Client: A loop leucine, next to a phenylalanine, stands out in this mostly beta-strand site on a WGR domain-containing protein from Gammaproteobacteria.

The target is: MLSTWTKIEPTRNCYRFYAISLADDLFNAYVVSCAWGRIGAKKFRRKVVVFNSLEEAMTKIKYEESLRLKHQYQPA

The starting nanobody, numbered sequentially rather than by an antibody scheme, is: QVQLVESGGGLVQPGGSLRLSCAASGSIDDIVFMGWYRQAPGEQRESVASMVWNGITRYADSVKGRFTISRDNAKNTVALQMNSLKPEDTAVYYCHALYQLLFDDVKYWGQGTQVTVSS

Predicted complex (target, then binder):
């Protein structure tokens, strides 16, 4: 699962992305990976959180998506 | 395209040690987790060890205390140090990785390396 968001405001030189991934690891843990940075750059930031339940992982994902909407990101 | 290449397998006596290595051809910065699974003839695949990008490790109960997963970012590799090997550790060992790209997440598997523990 991958949820990708962008914020593009050329007059302000704003070209940002935010990507959220959910995957099962080899041991049935739920790994949420958030990556963000400038579109087209070689480097970006990443934060990874591991949950023991799908419900907790989905709660984290929906929270992060709500922040993107609040900050005027668009789904990509 | 990312390739995962395992090395370090071989024949060893019980109680011996081996170090497996998995070299990844893609950027290590895109890896969410890497790990190892194994399969013996006629048996189902078994998860052995994994490491998440933030450093959290997990191990199968059958290998805890004997196996250690580690990462070398400079060499773009993940290693599995296997100590106190037993005949039941005999299997083909496969490296596995999940990559998160901007618009895709992709799982990769290695071709496997044979580990044989016998007198």
């Amino acid at each position: 699962m991958l949820s990708t968001w962008t914020k593009i405001e050329p007059t302000r030189n704003c070209y940002r992305f935010y990507a959220i991934s959910l995957a099962d690891d080899l041991f049935n843990a739920y790994v949420v990976s958030c990556a963000w940075g400038r579109i087209g750059a070689k480097k970006f930031r990443r934060k990874v959180v591991v949950f023991n339940s799908l419900e907790e992982a989905m709660t984290k994902i929906k929270y992060e998506e709500s922040l993107r909407l609040k900050h005027q990101y668009q789904p990509a | 395209q990312v390739q995962l290449v395992e090395s370090g397998g071989g024949l060893v006596q019980p109680g011996g040690s081996l170090r497996l290595s998995c070299a990844a051809s893609g950027s290590i910065d895109d890896i969410v987790f890497m790990g190892w699974y194994r399969q013996a003839p006629g048996e189902q695949r078994e998860s052995v060890a994994s490491m998440v990008w933030n450093g959290i490790t997990r191990y199968a109960d059958s290998v805890k205390g004997r196996f250690t997963i580690s990462r070398d970012n400079a060499k773009n590799t993940v290693a599995l140090q296997m100590n106190s090997l037993k005949p039941e550790d005999t299997a083909v060992y496969y490296c596995h990785a999940l990559y998160q790209l901007l618009f895709d997440d992709v799982k990769y598997w290695g071709q496997g390396t044979q580990v044989t523990v016998s007198s």

Consultant: That is target L26, which lies with F27 against the binder's framework. Residues I don't assign to the target are the binder's. Every structure and binding verdict here is computed from a modelled interface, not measured.

Client: How does R58L/Q100S alter the interaction?

Consultant: It is predicted to diminish it. R58 forms a salt bridge with target D25, while Q100 hydrogen-bonds to target S33 and R46. Leucine lacks the charge and serine the reach, but the variant has no reliable pose, and either could be responsible.

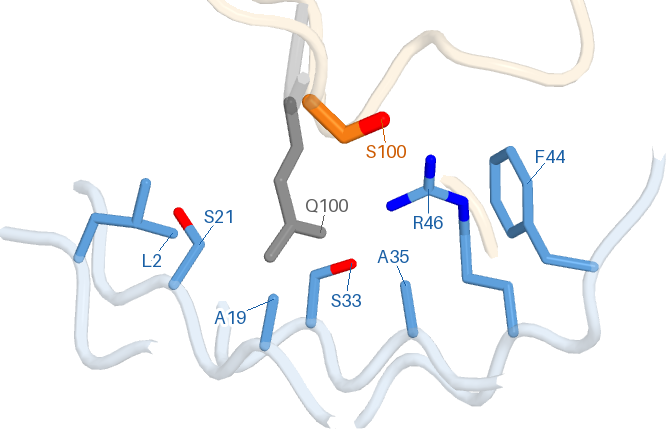
Q100S overlaid on the earlier pose near target S21, S33 and R46, with the old side chain gray, the new orange and target residues blue. Here and below, any dashes link polar atoms that lie close in one sampled model; the discussion ignores those that don't recur across predictions.

Client: Does D30R/R58A bind more tightly or more loosely than the incumbent, our best design so far?

Consultant: More loosely, by prediction, with no dependable pose. D30 grazes target F44 and R46, where another arginine might be repelled. Alanine cannot reproduce R58's pairing with target D25 and offers target F27 less surface.

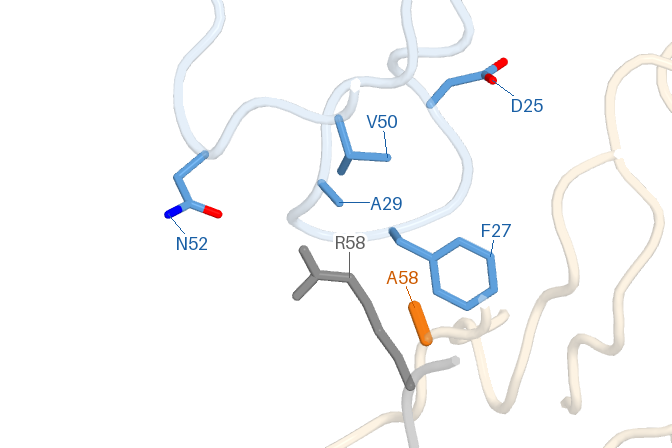
R58A beside target D25 and F27.

Client: Is L98V/Q100N likely to strengthen binding?

Consultant: No, weakening is expected. L98 only brushes target A23, and asparagine keeps Q100's amide on a shorter arm. Both replacements may fall short of their partners, though the variant's placement is uncertain.

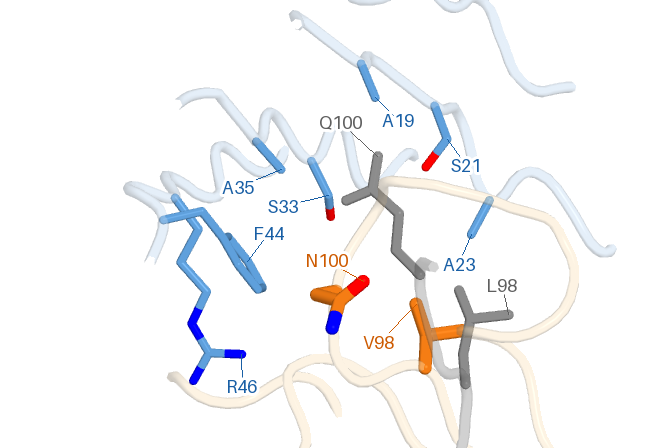
L98V/Q100N near target A23, S33 and R46.

Client: Does N54H/Y59N reduce affinity?

Consultant: Yes, predicted affinity decreases. In CDR2, N54 hydrogen-bonds to the backbone of target V48, and Y59 skims target F27. Histidine may fit that bond poorly, but there is no trustworthy pose to check.

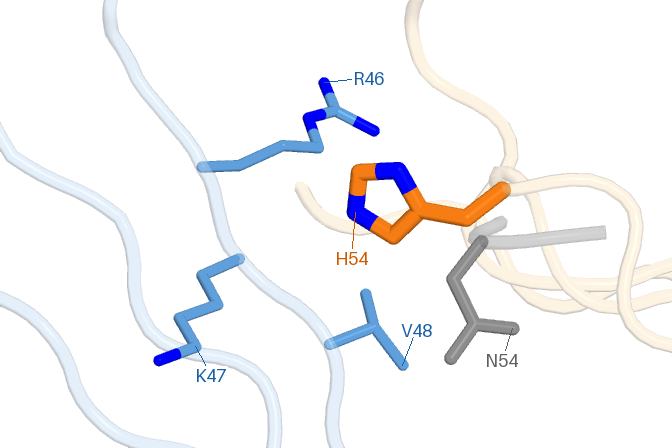
N54H beside target R46, K47 and V48.

Client: What is the expected effect of K107Y?

Consultant: It is expected to diminish binding. K107 in CDR3 lightly touches target D24, so losing a positive charge near that acid may matter. The tyrosine cannot be placed confidently.

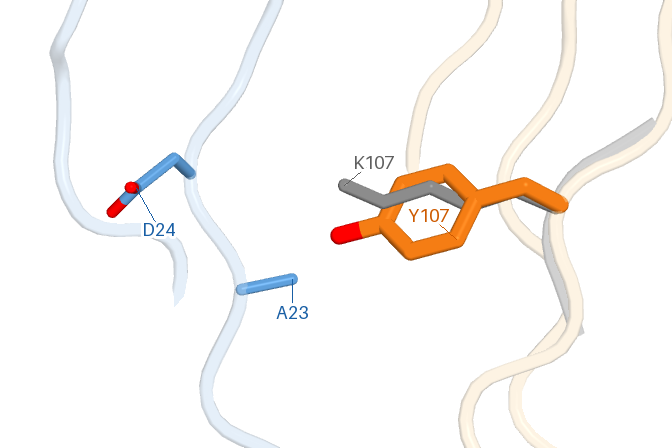
K107Y overlaid on the earlier pose near target A23 and D24.

Client: How does F33L/L101I alter the interaction?

Consultant: Predicted binding is about the same, so the starting design stays. F33 in CDR1 rests against target D24 and D25, whereas leucine keeps only the latter. Position 101 loses its faint touch on target L2. Other contacts shift both ways, and a new hydrogen bond from H96 to target D25 may help compensate.

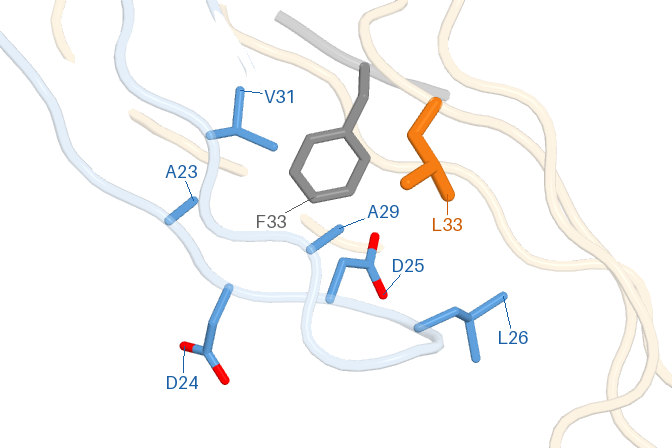
F33L near target D24, D25 and L26.

Client: Does G35W/Y59I bind more tightly or more loosely?

Consultant: More loosely in the model, which finds no convincing pose. G35 sits at the edge of target L26, where tryptophan may not fit. Replacing Y59, near target F27, could also contribute.

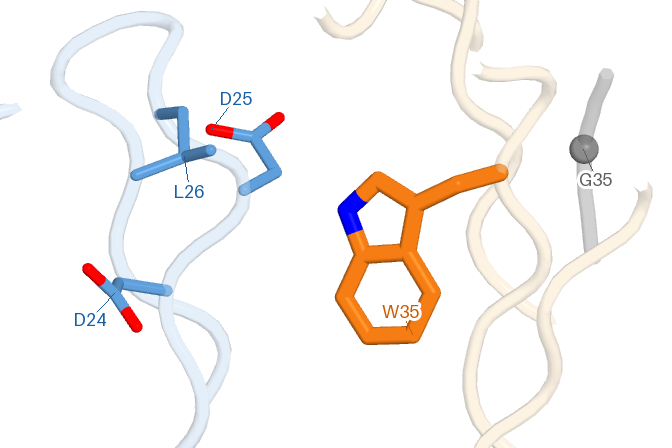
G35W beside target D24, D25 and L26.

Client: Is W53Q likely to strengthen binding?

Consultant: Yes, a large gain is predicted, and this becomes the incumbent. W53 in CDR2 has no stable contact, while glutamine lies against target R46 and V48. A slimmer, polar side chain plausibly suits this partly charged surface. Q100 adds a hydrogen bond to the backbone of target A19, and the gain comes despite losing R58's salt bridge.

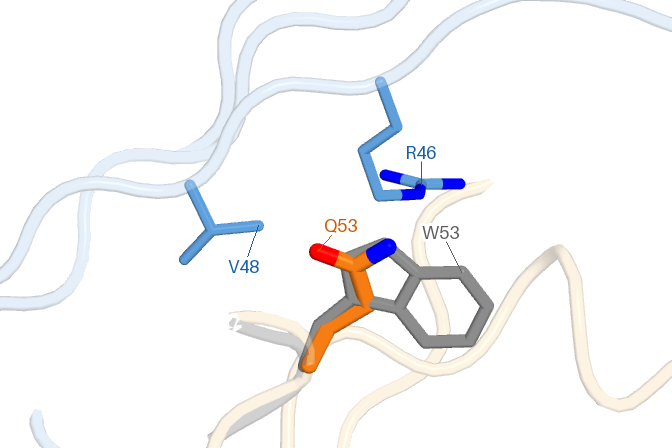
W53Q beside target R46 and V48.

Client: Does F33Y reduce affinity?

Consultant: Yes, predicted affinity drops sharply. F33 now nestles among target D24, D25, L26 and V31. Tyrosine hydrogen-bonds to the backbone of target D24 but stays packed only against target D25. The hydroxyl apparently costs more in nonpolar contact than its bond returns.

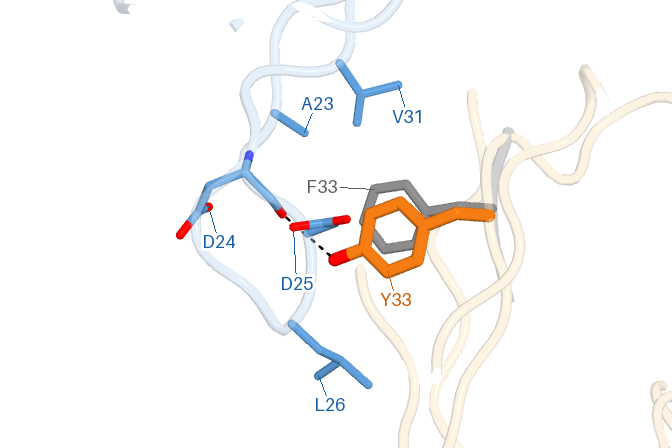
F33Y among target D24, D25, L26 and V31.

Client: What effect should I expect from D104S?

Consultant: It is expected to enhance binding, and it joins W53Q in the incumbent. Either residue at this CDR3 position merely grazes target L2. Neighbouring D105 gains packing against that leucine, while Q100 loses some against target R46. These contacts don't clearly explain the gain.

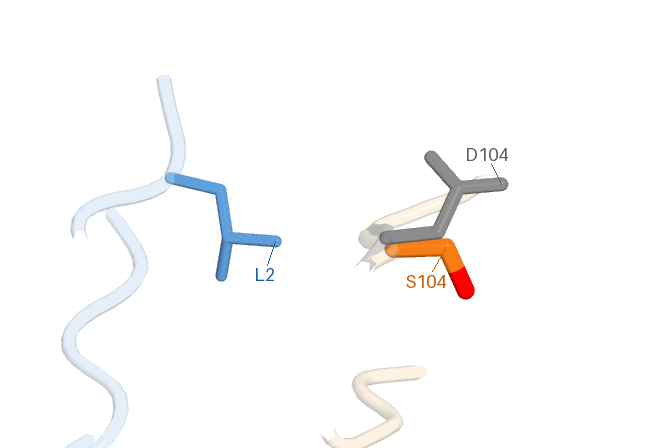
D104S near target L2.

Client: How does Q100L/F103W alter the interaction?

Consultant: The modelled interaction is greatly diminished, with no reliable pose. Q100 hydrogen-bonds to target A19, S33 and R46, and leucine's side chain can make no such bonds. That is a plausible cause, although enlarging F103, which leans on target T4, may also hurt.

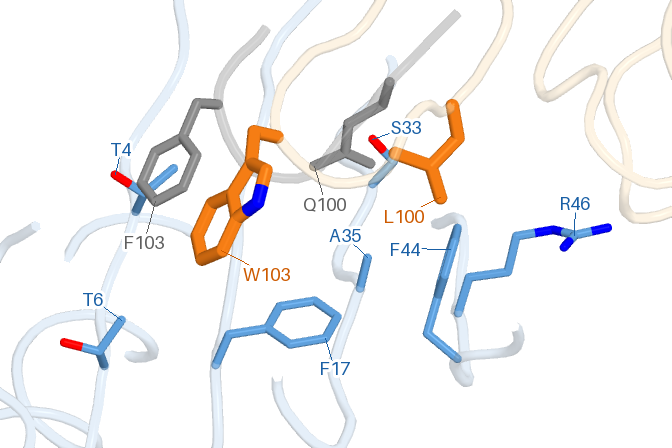
Q100L/F103W near target T4, S33 and R46.

Client: On this incumbent, does K107Y bind more tightly or more loosely?

Consultant: Far more loosely, by prediction. Here K107 hydrogen-bonds to the backbone of target D24, whereas tyrosine scarcely reaches target A23 and D24. F33 also loses contact with target V31. Both backgrounds suggest that a flexible, positive side chain suits this spot.

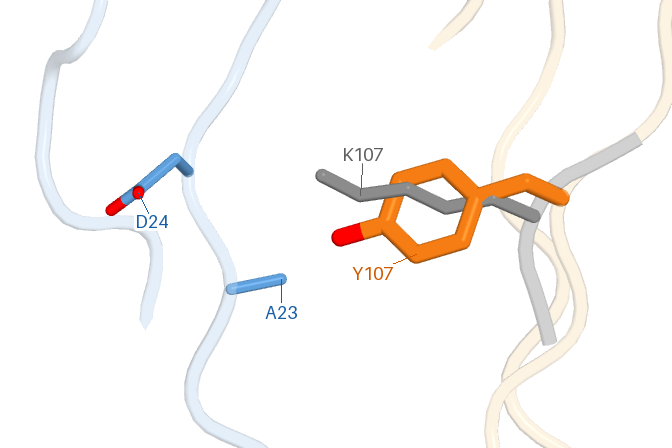
K107Y beside target A23 and D24.

Client: Is Q53N/L102N likely to strengthen binding?

Consultant: No, it is predicted to weaken it greatly. The shorter N53 keeps target V48 but loses target R46. L102 lies against target T4 and F17 and bonds to that threonine through its own backbone; asparagine retains only the phenylalanine contact. Lost reach and lost nonpolar surface could both contribute.

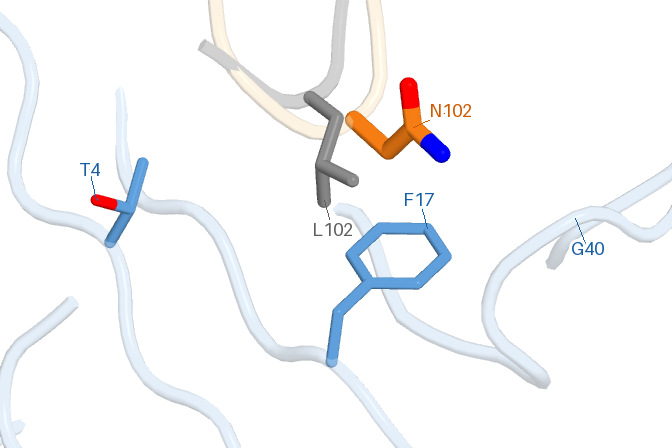
L102N near target T4 and F17.

Client: Does V52G/L98F reduce affinity?

Consultant: Yes, computed affinity decreases. Glycine gives up V52's hydrophobic contacts with target V48 and V50. Phenylalanine settles against target S21 and A23, which L98 hardly touches, so the loss in CDR2 may outweigh any benefit from the ring.

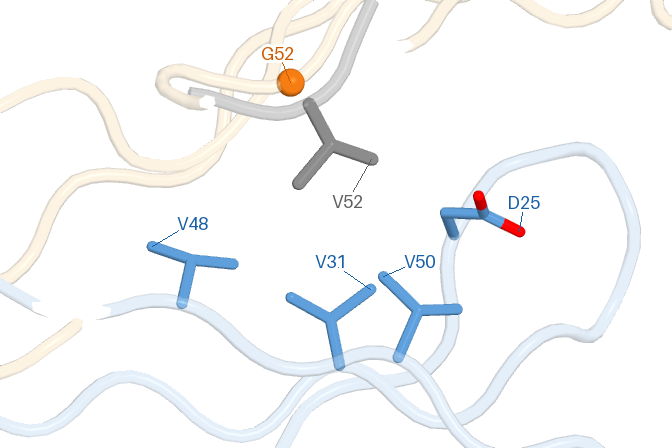
V52G near target V31, V48 and V50.

Client: What is the expected effect of M34I/L98Y?

Consultant: It is expected to enhance binding, and both changes enter the incumbent. Tyrosine turns L98's marginal contact into packing against target S21 and A23. It also hydrogen-bonds to that serine, which D105 releases. Position 34 has no steady contact before or after, so tyrosine is the likelier contributor, but neither change is tested alone.

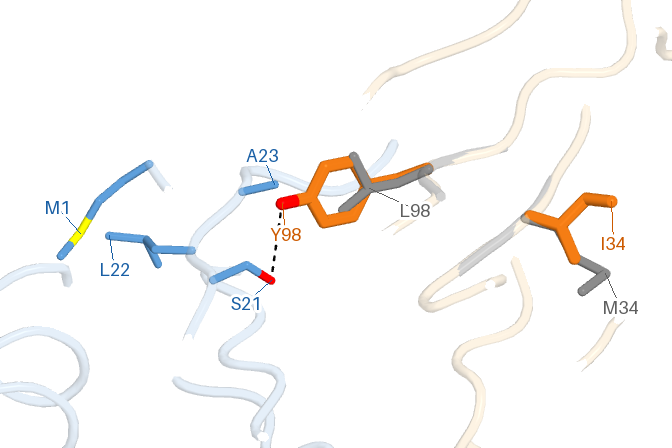
M34I/L98Y with target S21 and A23.

Client: How does V32M/Q53E alter the interaction?

Consultant: It is predicted to diminish it severely. Methionine in CDR1 trades target V48 for target S21 and V31, and Y98 loses its hydrogen bond, perhaps through crowding. Glutamate keeps target V48 but loses target R46 despite their opposite charges. The two effects cannot be separated.

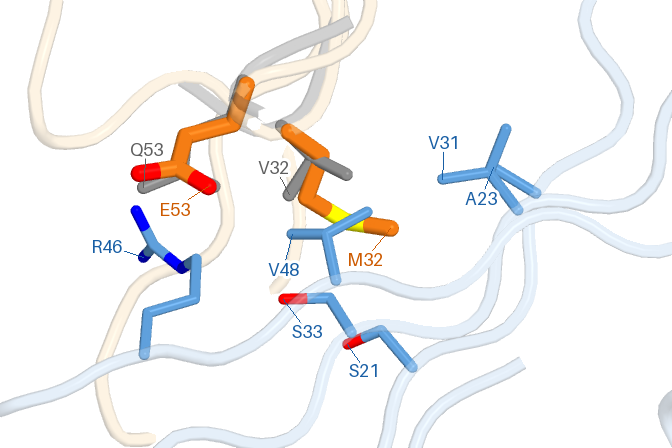
V32M/Q53E near target S21, V31, R46 and V48.

Client: Does G35M bind more tightly or more loosely?

Consultant: Much more loosely in the model. Methionine presses against target L26 and F27, where glycine only skirts the leucine. However, S50 loses target L26, and D29 loses its backbone hydrogen bond to target R46. Bulk here may push the binder out of position, which would also fit the variant containing G35W.

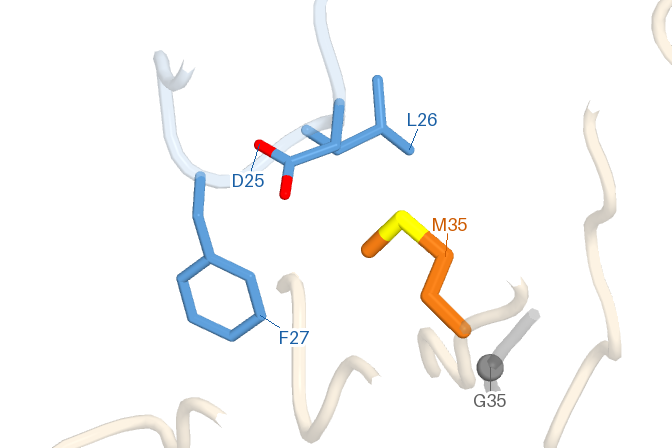
G35M beside target D25, L26 and F27.

Client: Which design is best overall?

Consultant: M34I/W53Q/L98Y/D104S, which has a confidently modelled interface and is predicted to bind far better than the start.

Its sequence is: QVQLVESGGGLVQPGGSLRLSCAASGSIDDIVFIGWYRQAPGEQRESVASMVQNGITRYADSVKGRFTISRDNAKNTVALQMNSLKPEDTAVYYCHAYYQLLFSDVKYWGQGTQVTVSS

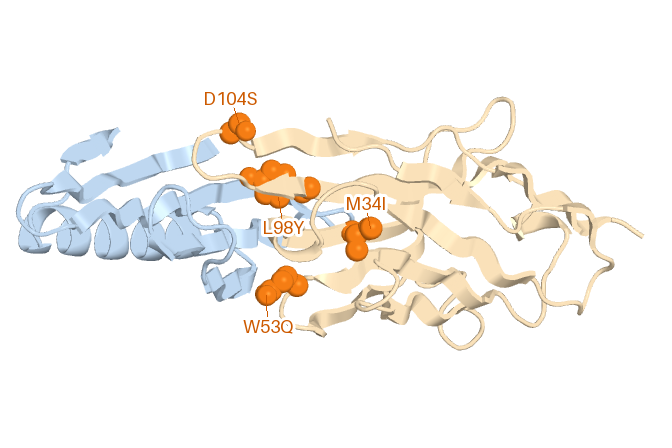
The final complex, with the target pale blue, the binder pale orange and the M34I/W53Q/L98Y/D104S side chains as orange spheres.

Client: What does this target want from a binder?

Consultant: Along the strands, the predictions favor polar side chains with enough reach: Q100 bonding to target A19, S33 and R46, and Q53 lying across target R46 and V48. N54 bonds to the backbone of target V48, while Y98, introduced alongside I34, offers target S21 a ring and a hydroxyl. Nonpolar patches appear to want nonpolar partners, with V52 against target V48 and V50, and L102 against target F17.

Around the target's L26 and F27 loop, which Y37, S47, S50 and H96 cradle, they favor a small G35, a hydrophobic F33, and K107 reaching the backbone of target D24. At the periphery, serine is preferred to aspartate at 104.

They disfavor bulk at 35, tryptophan at 53, and tyrosine at 33 or 107. Shortening Q53 or Q100, losing their amides, or stripping nonpolar surface from V52 or L102 also looks unfavorable, though that evidence comes only from paired changes.